Researcher: The target is 4a-hydroxytetrahydrobiopterin dehydratase from an unclassified Streptomyces: MPSEPLSQKEIEDRLRELPGWSFEDDRIHRTYRLGSHRAAGAFVAHVCVVQDELNHHSDLTLGYDTVRLAVNSHDAGGRVTEKDFALAERVQALAPAHGAH

The starting binder is an antibody Fv: VH: DVQLQESGPSLVKPSQTLSLTCSVTGDSIEDFSWSWIRKFPGNRLEYMGYVHSDGSTYYNPSLKSRISITRDTSKNQYYLDLNSVTTEDTATYYCANRFLRYWGQGTLVTVSA VL: DIVLTQSPATLSVTPGNSVSLSCRASQSVNGSVHWYQQKSHESPRLLIKYVDVRASGIPSRFRGRGRGTRFRLSINSVETEDFGMYFCQQEDDNLYTFGGGTKLEIK

Predicted structure:
């Protein structure tokens, strides 16, 4: 069954528990800062593992000491769904172990 | 914060329609999707269906011919109607949002002659 | 439909000891498995979302893990407030299904 898009209010409600994540241009996104380029690379590697486990992938950008994620659901017409929040919640929970801010 | 409260009869006779109301406070119901869940006496939980924020509905195929979920946005309420009940429909009925983050307290409905 | 089978049906434990509850899916589930606690006369309470993410306010003694068809909820050093029913739930399919539950009771 297809994933149904979340309403604006549902997205806002879910973002209240995800500090640092924002909704813009039909995507949720966040930039994490890390203590070094090596730490940012390790964080990206862990994020890739989570994305493969969920079979749901973001636009993932590694900078020098930053990692940016931006995601929506193509099978829902490029809108935000529960699957995007599953990814955001998993990444947010693993970020402290990497020192990601 | 969102709060949900079920109301309706506690006893329904076989072959009748079970009708429940969920009253929602803290948010406007047109902004969210809302569901009904029931828990049978043996602790089995069943997801019954939901009404989407756009007003469309989705029903558990096992209930499709008997179930209706509707809403009244002016009263901030949504409703469950389950037709042609039998004693096997005896359960505690919960209202909740679609993704089960907010739950009502539940109401026991007994179907008995 | 994705069938979730929980085991054991009942788990007796002395407070202070640790337990692990099992949830097995009839087919692979892509990380949308959640765990609920339900105490007597209460509605279900979300404990763990997305396999291993604790919901807000949930003590660190509750931990989830798993992938594919096998999922577990661990409770380290069980406290007296932890007794009750535990359900796993999947939302990888639009028709949500629940496990049959595990009752955690005092030994």
């Amino acid at each position: 069954m297809p994933s149904e898009p979340l309403s604006q209010k549902e997205i806002e409600d879910r973002l209240r528990e995800l500090p640092g994540w924002s909704f813009e241009d039909d995507r949720i996104h966040r930039t994490y800062r890390l203590g070094s380029h090596r730490a940012a690379g390790a964080f990206v590697a862990h994020v890739c593992v989570v994305q493969d486990e969920l079979n749901h992938h973001s636009d993932l950008t590694l900078g020098y000491d930053t990692v940016r994620l931006a995601v929506n659901s193509h099978d829902a017409g490029g809108r935000v769904t529960e699957k995007d929040f599953a990814l955001a919640e998993r990444v947010q929970a693993l970020a402290p172990a990497h020192g990601a801010h | 914060d969102v709060q949900l409260q079920e109301s309706g009869p506690s006893l329904v006779k076989p072959s009748q329609t079970l009708s429940l109301t969920c009253s929602v406070t803290g948010d406007s119901i047109e902004d969210f999707s809302w569901s009904w869940i029931r828990k049978f006496p043996g602790n089995r939980l069943e997801y019954m269906g939901y009404v989407h924020s756009d007003g469309s509905t989705y029903y558990n195929p096992s209930l499709k011919s008997r179930i209706s979920i509707t809403r009244d946005t002016s009263k901030n309420q949504y409703y469950l109607d389950l037709n042609s009940v039998t004693t096997e429909d005896t359960a505690t009925y919960y209202c909740a949002n679609r993704f089960l983050r907010y739950w009502g307290q539940g109401t026991l409905v007994t179907v008995s002659a | 439909d994705i069938v979730l089978t929980q085991s054991p049906a009942t788990l007796s434990v002395t407070p202070g000891n640790s337990v692990s509850l099992s949830c097995r899916a009839s087919q692979s589930v892509n990380g949308s498995v959640h765990w609920y606690q339900q105490k007597s006369h209460e509605s279900p309470r979300l404990l763990i979302k997305y396999v291993d993410v604790r919901a807000s306010g949930i003590p660190s003694r509750f931990r989830g893990r798993g992938r594919g068809t096998r999922f577990r909820l661990s409770i380290n050093s069980v406290e007296t407030e932890d007794f009750g029913m535990y359900f796993c739930q999947q939302e990888d399919d639009n028709l949500y299904t629940f496990g049959g539950g595990t009752k955690l009771e005092i030994k």

Where does it sit?

Modeller: Every structure and binding outcome here is a model's prediction, with no assay behind it. Binder residues are marked HC or LC, for heavy or light chain, and numbered sequentially along each; unmarked residues are the target's. The HC meets the N-terminal loop and the helix bearing Lys9, Glu10 and Asp13. The LC lies mainly against the helical surface from Glu82 to Ala93.

Researcher: What does the first round, HC F32P + LC V53L, do?

Modeller: It is predicted to bind far more weakly than the start, which remains the incumbent, our running best. HC Phe32 rests on Lys9, Glu10 and Asp13, and LC Val53 on Arg90 and Ala93, but the variant cannot be placed reliably. Proline may distort the loop, though either mutation could be responsible.

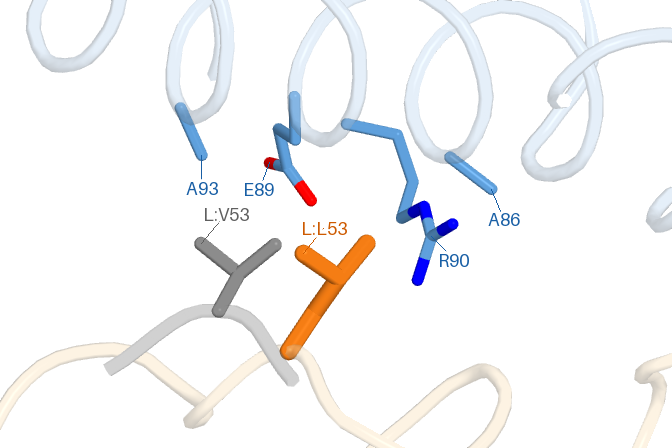
LC V53L is shown near Arg90 and Ala93, with the old side chain gray, the new one orange and target residues blue. Only one of the repeated predictions is pictured each time, with dashes for its possible hydrogen bonds; the text follows the consensus of the predictions, so the two can differ.

Researcher: And HC S56N + LC V33L + LC D52L?

Modeller: This is expected to enhance affinity and becomes the incumbent. LC Leu52 still lies against Arg90, without the aspartate's salt bridge, and HC Tyr50 loses its hydrogen bond to Glu4. The other mutated positions make no lasting contact, so the contacts leave the gain unexplained.

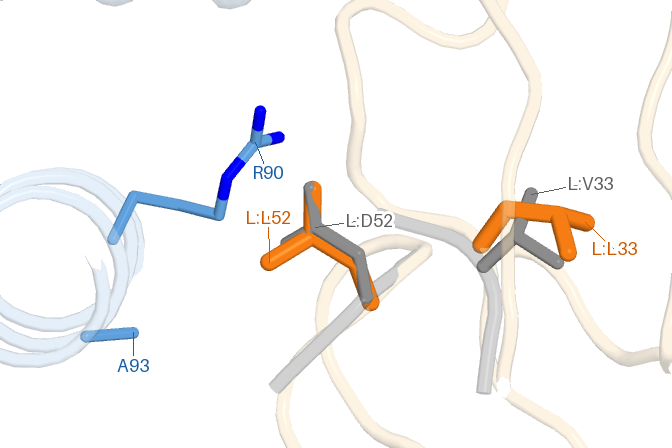
LC D52L + LC V33L is shown with Arg90 and Ala93.

Researcher: What about LC G31L + LC Y50K?

Modeller: By the model, it is much less likely to bind. LC Tyr50 hydrogen-bonds to Glu82 and covers Ala86, Glu89 and Arg90, while LC Gly31 grazes Glu53 and Leu54. No dependable complex emerges after the change, perhaps because lysine replaces a broad ring with positive charge beside Arg90.

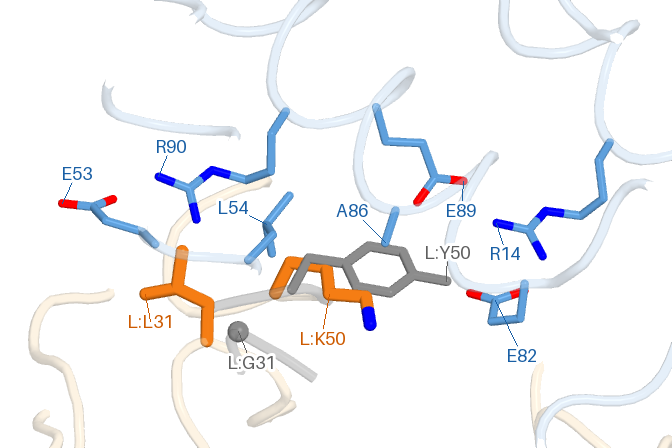
LC Y50K + LC G31L is shown with Glu53, Leu54, Glu82 and Arg90.

Researcher: How does LC L52I + LC N94G fare?

Modeller: It is predicted to bind worse. LC Ile52 keeps the Arg90 contact, but LC Gly94 loses the asparagine's packing against Met1, as does HC Tyr58. That loosening may outweigh a hydrogen bond gained between HC Tyr102 and Asp13.

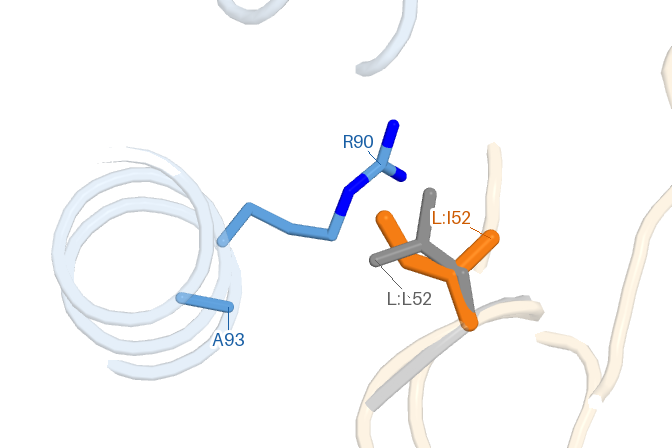
LC L52I is shown with Arg90 and Ala93.

Researcher: And HC Y58R + LC Y50L?

Modeller: Predicted binding is about the same, so the incumbent stays. HC Arg58 gives up Met1 and Glu4, while HC Tyr50 picks up Glu4. LC Leu50 loses the tyrosine's hydrogen bonds yet still covers Ala86, Glu89 and Arg90, suggesting that packing is much of this position's job.

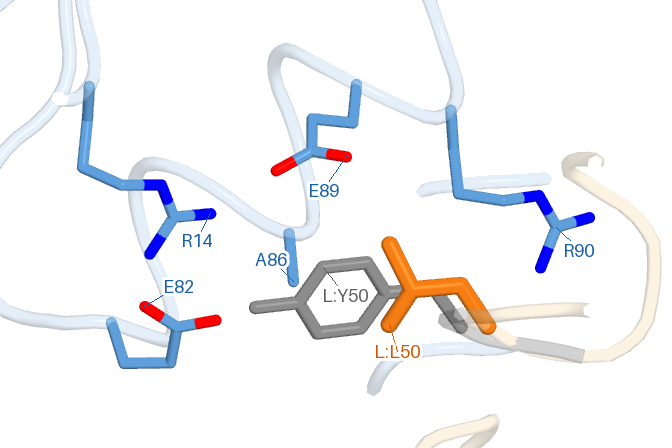
LC Y50L is shown with Glu82, Ala86, Glu89 and Arg90.

Researcher: What comes of HC R98G + LC E91Y?

Modeller: The pair is predicted to bind more tightly and is carried forward. LC Glu91 sits near the like charge of Glu82, whereas LC Tyr91 is neutral and packs against Pro2. HC position 98 makes only glancing contact either way, and HC Tyr50 engages Met1 as LC Asn94 releases it. Less repulsion and new packing plausibly help, but neither mutation is tested alone.

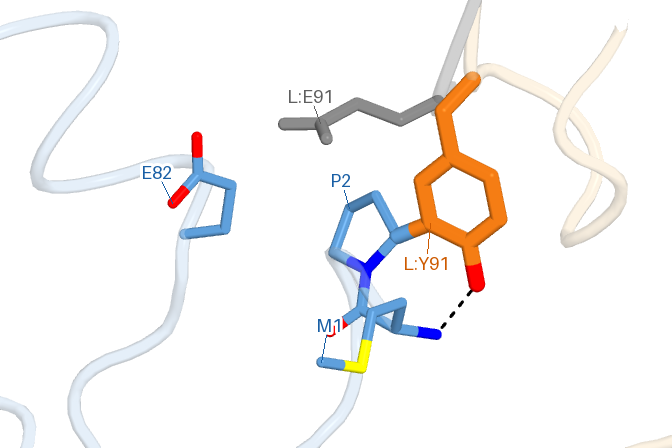
LC E91Y is shown with Met1, Pro2 and Glu82.

Researcher: What about LC N30D + LC Y50G + LC Y96D?

Modeller: That is expected to reduce affinity sharply. It strips away the LC Tyr50 ring from the helix and the LC Tyr96 ring from Met1, and the model finds no convincing arrangement. LC Asp30 may also be unwelcome near Glu53.

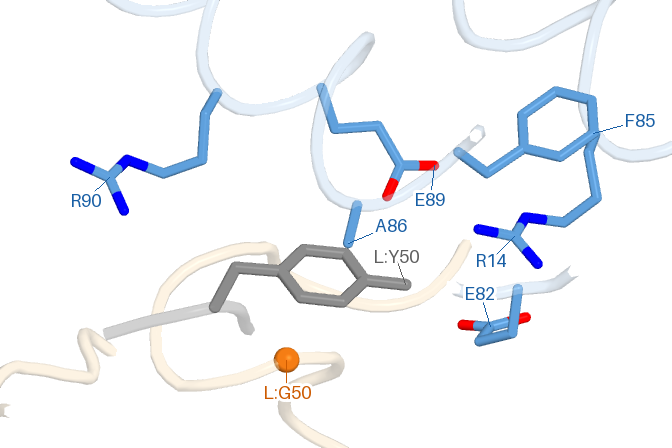
LC Y50G is shown with Arg14, Glu82, Ala86, Glu89 and Arg90.

Researcher: And LC G31R + LC L52K?

Modeller: Binding becomes far less likely, by the model. Without a trustworthy placement, the reasons are guesses: lysine puts positive charge where LC Leu52 meets Arg90, and arginine may crowd Glu53 and Leu54, which LC Gly31 only brushes.

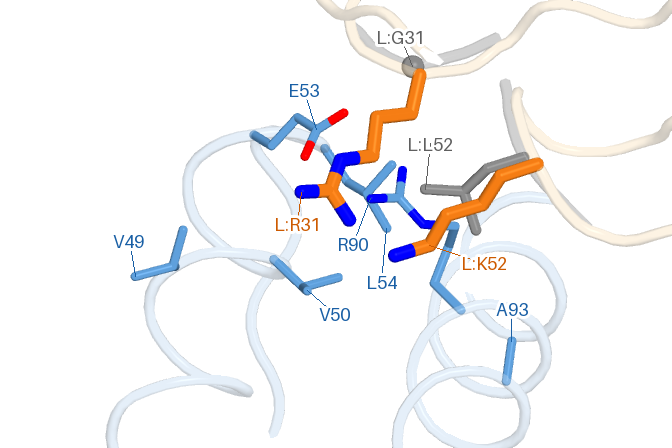
LC G31R + LC L52K is overlaid on the incumbent's pose, with Glu53, Leu54 and Arg90.

Researcher: What does HC G98R + HC F99G do?

Modeller: Expected affinity hardly moves, and the incumbent is kept. The HC Phe99 contacts with Met1, Leu6 and Glu82 vanish, and HC Arg98 only skims the N-terminal loop. HC Tyr50 and LC Tyr91 release Met1 and Pro2, but LC Asp93 and LC Asn94 take them up, which may compensate.

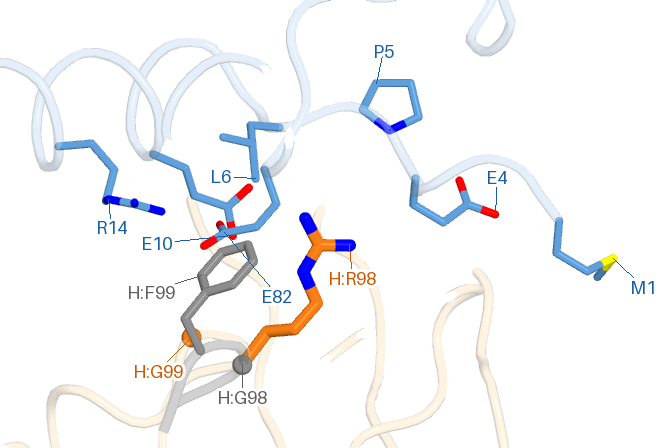
HC G98R + HC F99G is shown with Met1, Glu4, Leu6 and Glu82.

Researcher: How about HC D54S + LC D92N + LC Y96M?

Modeller: This is predicted to bind better and takes over as incumbent. The contacts say little about why: HC position 54 has no stable contact either way, LC Asn92 just reaches Pro2, and LC Met96 loses the tyrosine's contact with Met1. Shedding negative charge may suit a site rich in glutamate.

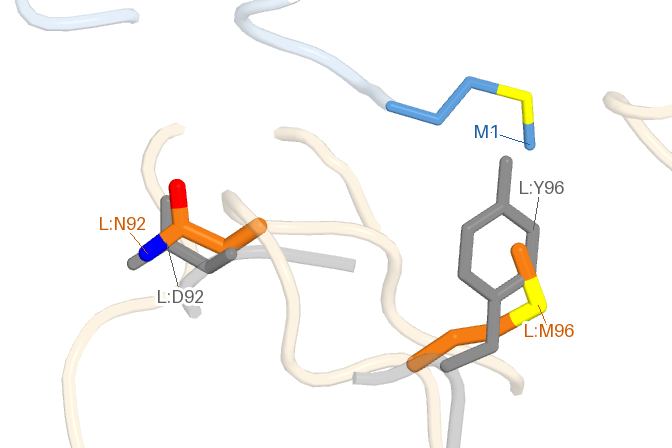
LC Y96M + LC D92N is shown with Met1.

Researcher: And HC G98A + LC Y50G + LC N92D?

Modeller: It is predicted to bind more weakly. LC Gly50 offers only a backbone hydrogen bond to Arg90, in place of the tyrosine's packing and bonds to Arg14 and Glu82, a plausible cost. HC Ala98 gains Pro2 as LC Tyr91 loses it, and LC Asp92 scarcely reaches Lys83.

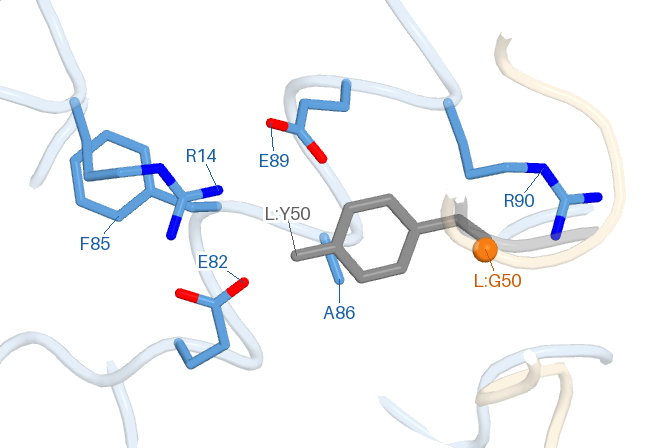
LC Y50G is shown with Arg14, Glu82, Ala86 and Arg90.

Researcher: What happens with HC D31R + LC N30H + LC Y91L?

Modeller: A large drop in affinity is expected. HC Arg31 keeps the contacts with Ser7 and Lys9, LC position 30 shifts from Leu54 to Asn55, and LC Leu91 holds Pro2 but loses Met1. HC Asp27 gains a salt bridge to Lys9. These modest changes do not explain so large a drop.

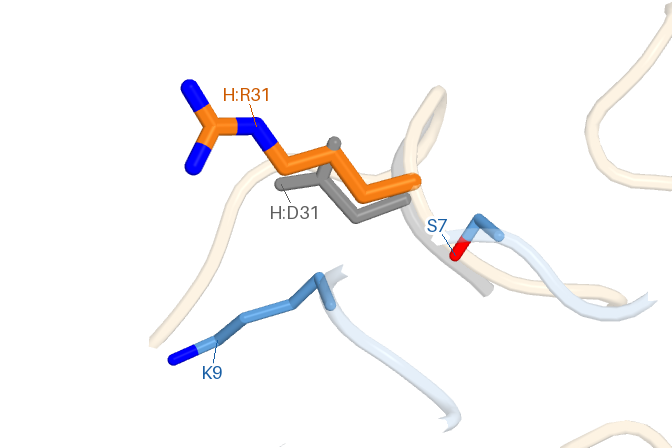
HC D31R is shown with Ser7 and Lys9.

Researcher: And HC D31A + LC Y50W + LC V53I?

Modeller: It is predicted to bind far worse. HC Ala31 preserves the aspartate's contacts and LC Ile53 adds Glu89, but LC Trp50 retains only Ala86, and LC Lys49 loses its salt bridge to Glu17. The larger ring may fit poorly where tyrosine links Arg14 and Glu82.

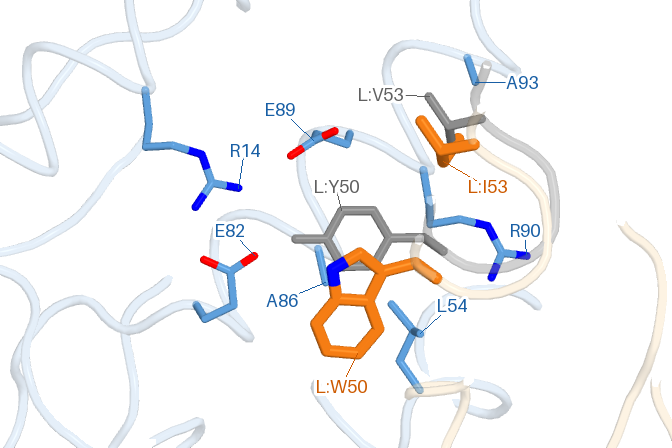
LC Y50W + LC V53I is shown with Arg14, Glu82, Ala86, Glu89 and Arg90.

Researcher: What of HC D31W + HC S33K + LC N30M?

Modeller: The model makes this much less likely to bind. The backbone hydrogen bonds to Ser7 and Glu10 survive, but HC position 33 and HC Tyr50 both lose Met1, and LC Met30 only grazes Leu54. HC His52 trades its bond to Pro5 for bonds to Glu4 and Glu10. The long lysine may unsettle the N-terminal loop, though its effect is not isolated.

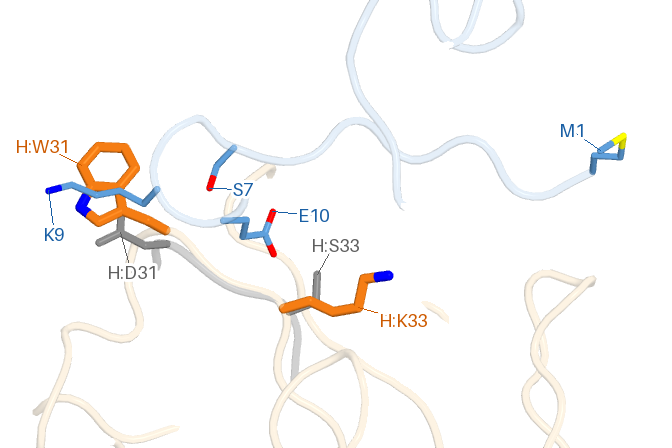
HC D31W + HC S33K is shown with Met1, Ser7, Lys9 and Glu10.

Researcher: How does HC Y50W + LC K49L do?

Modeller: Much weaker binding is predicted, with no reliable picture of the complex. HC Tyr50 hydrogen-bonds to Glu4 and the Met1 backbone, and LC Lys49 pairs with Glu17 and Glu89. Tryptophan lacks the hydroxyl and leucine the charge, so either loss could matter.

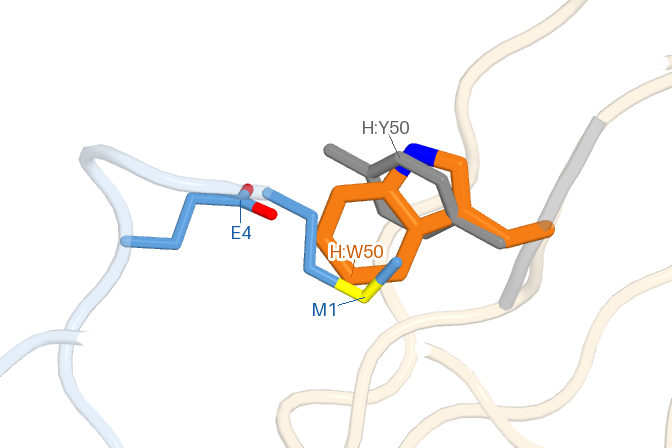
HC Y50W is overlaid on the incumbent's pose, with Met1 and Glu4.

Researcher: And HC H52K + HC S53G?

Modeller: Predicted affinity is essentially unchanged, so neither is adopted. HC His52 packs against Glu4 and bonds to the Pro5 backbone; HC Lys52 forms a salt bridge with Glu4 instead. That may offset the losses, which include the HC Tyr50 bond to Met1 and the faint contacts of HC Ser53.

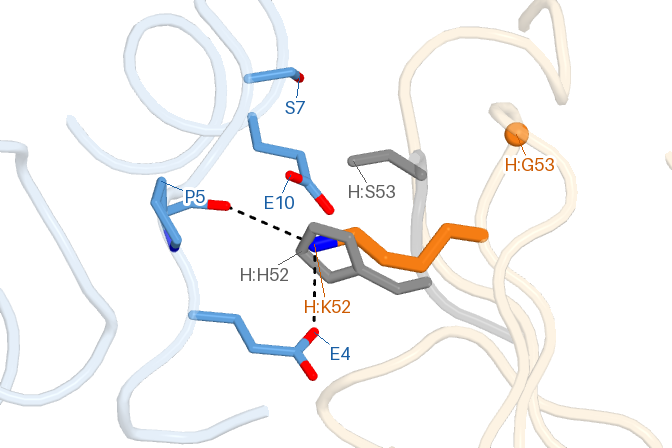
HC H52K + HC S53G is shown with Glu4, Pro5, Ser7 and Glu10.

Researcher: What about HC F99L + LC G31K + LC Y91G?

Modeller: This is expected to reduce affinity. HC Leu99 exchanges Leu6 for Arg14, and LC Lys31 settles against Glu53 and Leu54. However, LC Gly91 gives up the ring's packing on Met1 and Pro2, and LC Tyr50 loses Arg14 and Glu89, which may cost more than is gained.

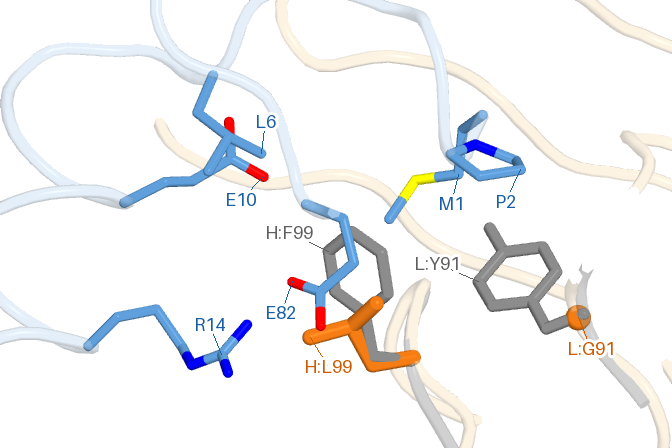
HC F99L + LC Y91G is shown with Met1, Pro2, Leu6, Arg14 and Glu82.

Researcher: And HC D31S + HC F32Y?

Modeller: It is predicted to bind about as well, and the incumbent stands. Both positions keep their contacts, and HC Tyr32 adds a hydrogen bond to Asp13. HC Asp27 pairs with Lys9 but nears the like charge of Asp13, while LC Lys49 loses Glu17, so the changes may cancel.

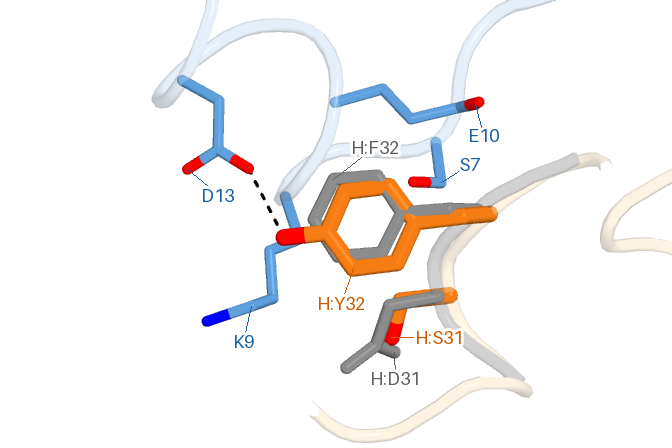
HC D31S + HC F32Y is shown with Ser7, Lys9, Glu10 and Asp13.

Researcher: Which design is best overall?

Modeller: The incumbent from round ten, carrying HC D54S + HC S56N + HC R98G + LC V33L + LC D52L + LC E91Y + LC D92N + LC Y96M. It is predicted to bind far more tightly than the start, with a confidently modelled interface.

Its sequence is: VH: DVQLQESGPSLVKPSQTLSLTCSVTGDSIEDFSWSWIRKFPGNRLEYMGYVHSSGNTYYNPSLKSRISITRDTSKNQYYLDLNSVTTEDTATYYCANGFLRYWGQGTLVTVSA VL: DIVLTQSPATLSVTPGNSVSLSCRASQSVNGSLHWYQQKSHESPRLLIKYVLVRASGIPSRFRGRGRGTRFRLSINSVETEDFGMYFCQQYNDNLMTFGGGTKLEIK

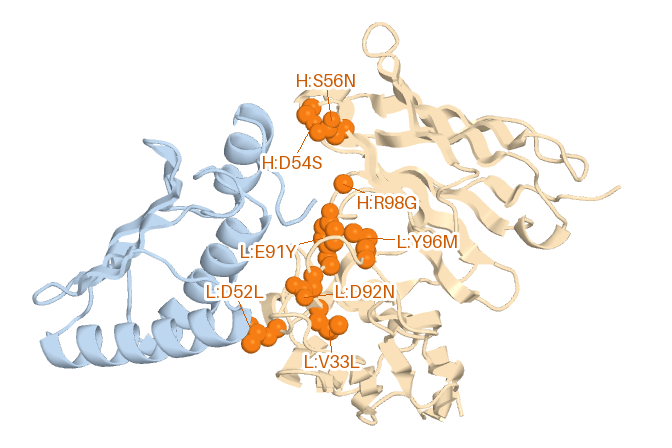
The whole final complex is shown with the target pale blue, the binder pale orange and side chains that differ from the start as orange spheres.

Researcher: So what does this target want from a binder?

Modeller: Since mutations come in groups, preferences at single positions are inferences. On the helices, the predictions favor LC Tyr50, which combines packing with hydrogen bonds to Arg14 and Glu82, although leucine appears tolerated. Beside it they favor positive LC Lys49 for Glu17 and Glu89, and nonpolar LC Leu52 and LC Val53 against Arg90. Phenylalanine or tyrosine at HC position 32 covers Lys9, Glu10 and Asp13.

Around the N-terminal loop, they favor aromatic HC Tyr50 and LC Tyr91, small HC Ser33, and histidine or lysine at HC position 52 for Glu4. HC Phe99 packs here too, but seems replaceable when other contacts compensate.

Every predicted improvement removes an acidic side chain, though removing HC Asp31 brings no evident benefit. The predictions disfavor combinations that put glycine, lysine or tryptophan at LC position 50, lysine at LC position 52 or proline at HC position 32, as well as those that enlarge LC Gly31, replace LC Asn30 or take the ring from LC Tyr91.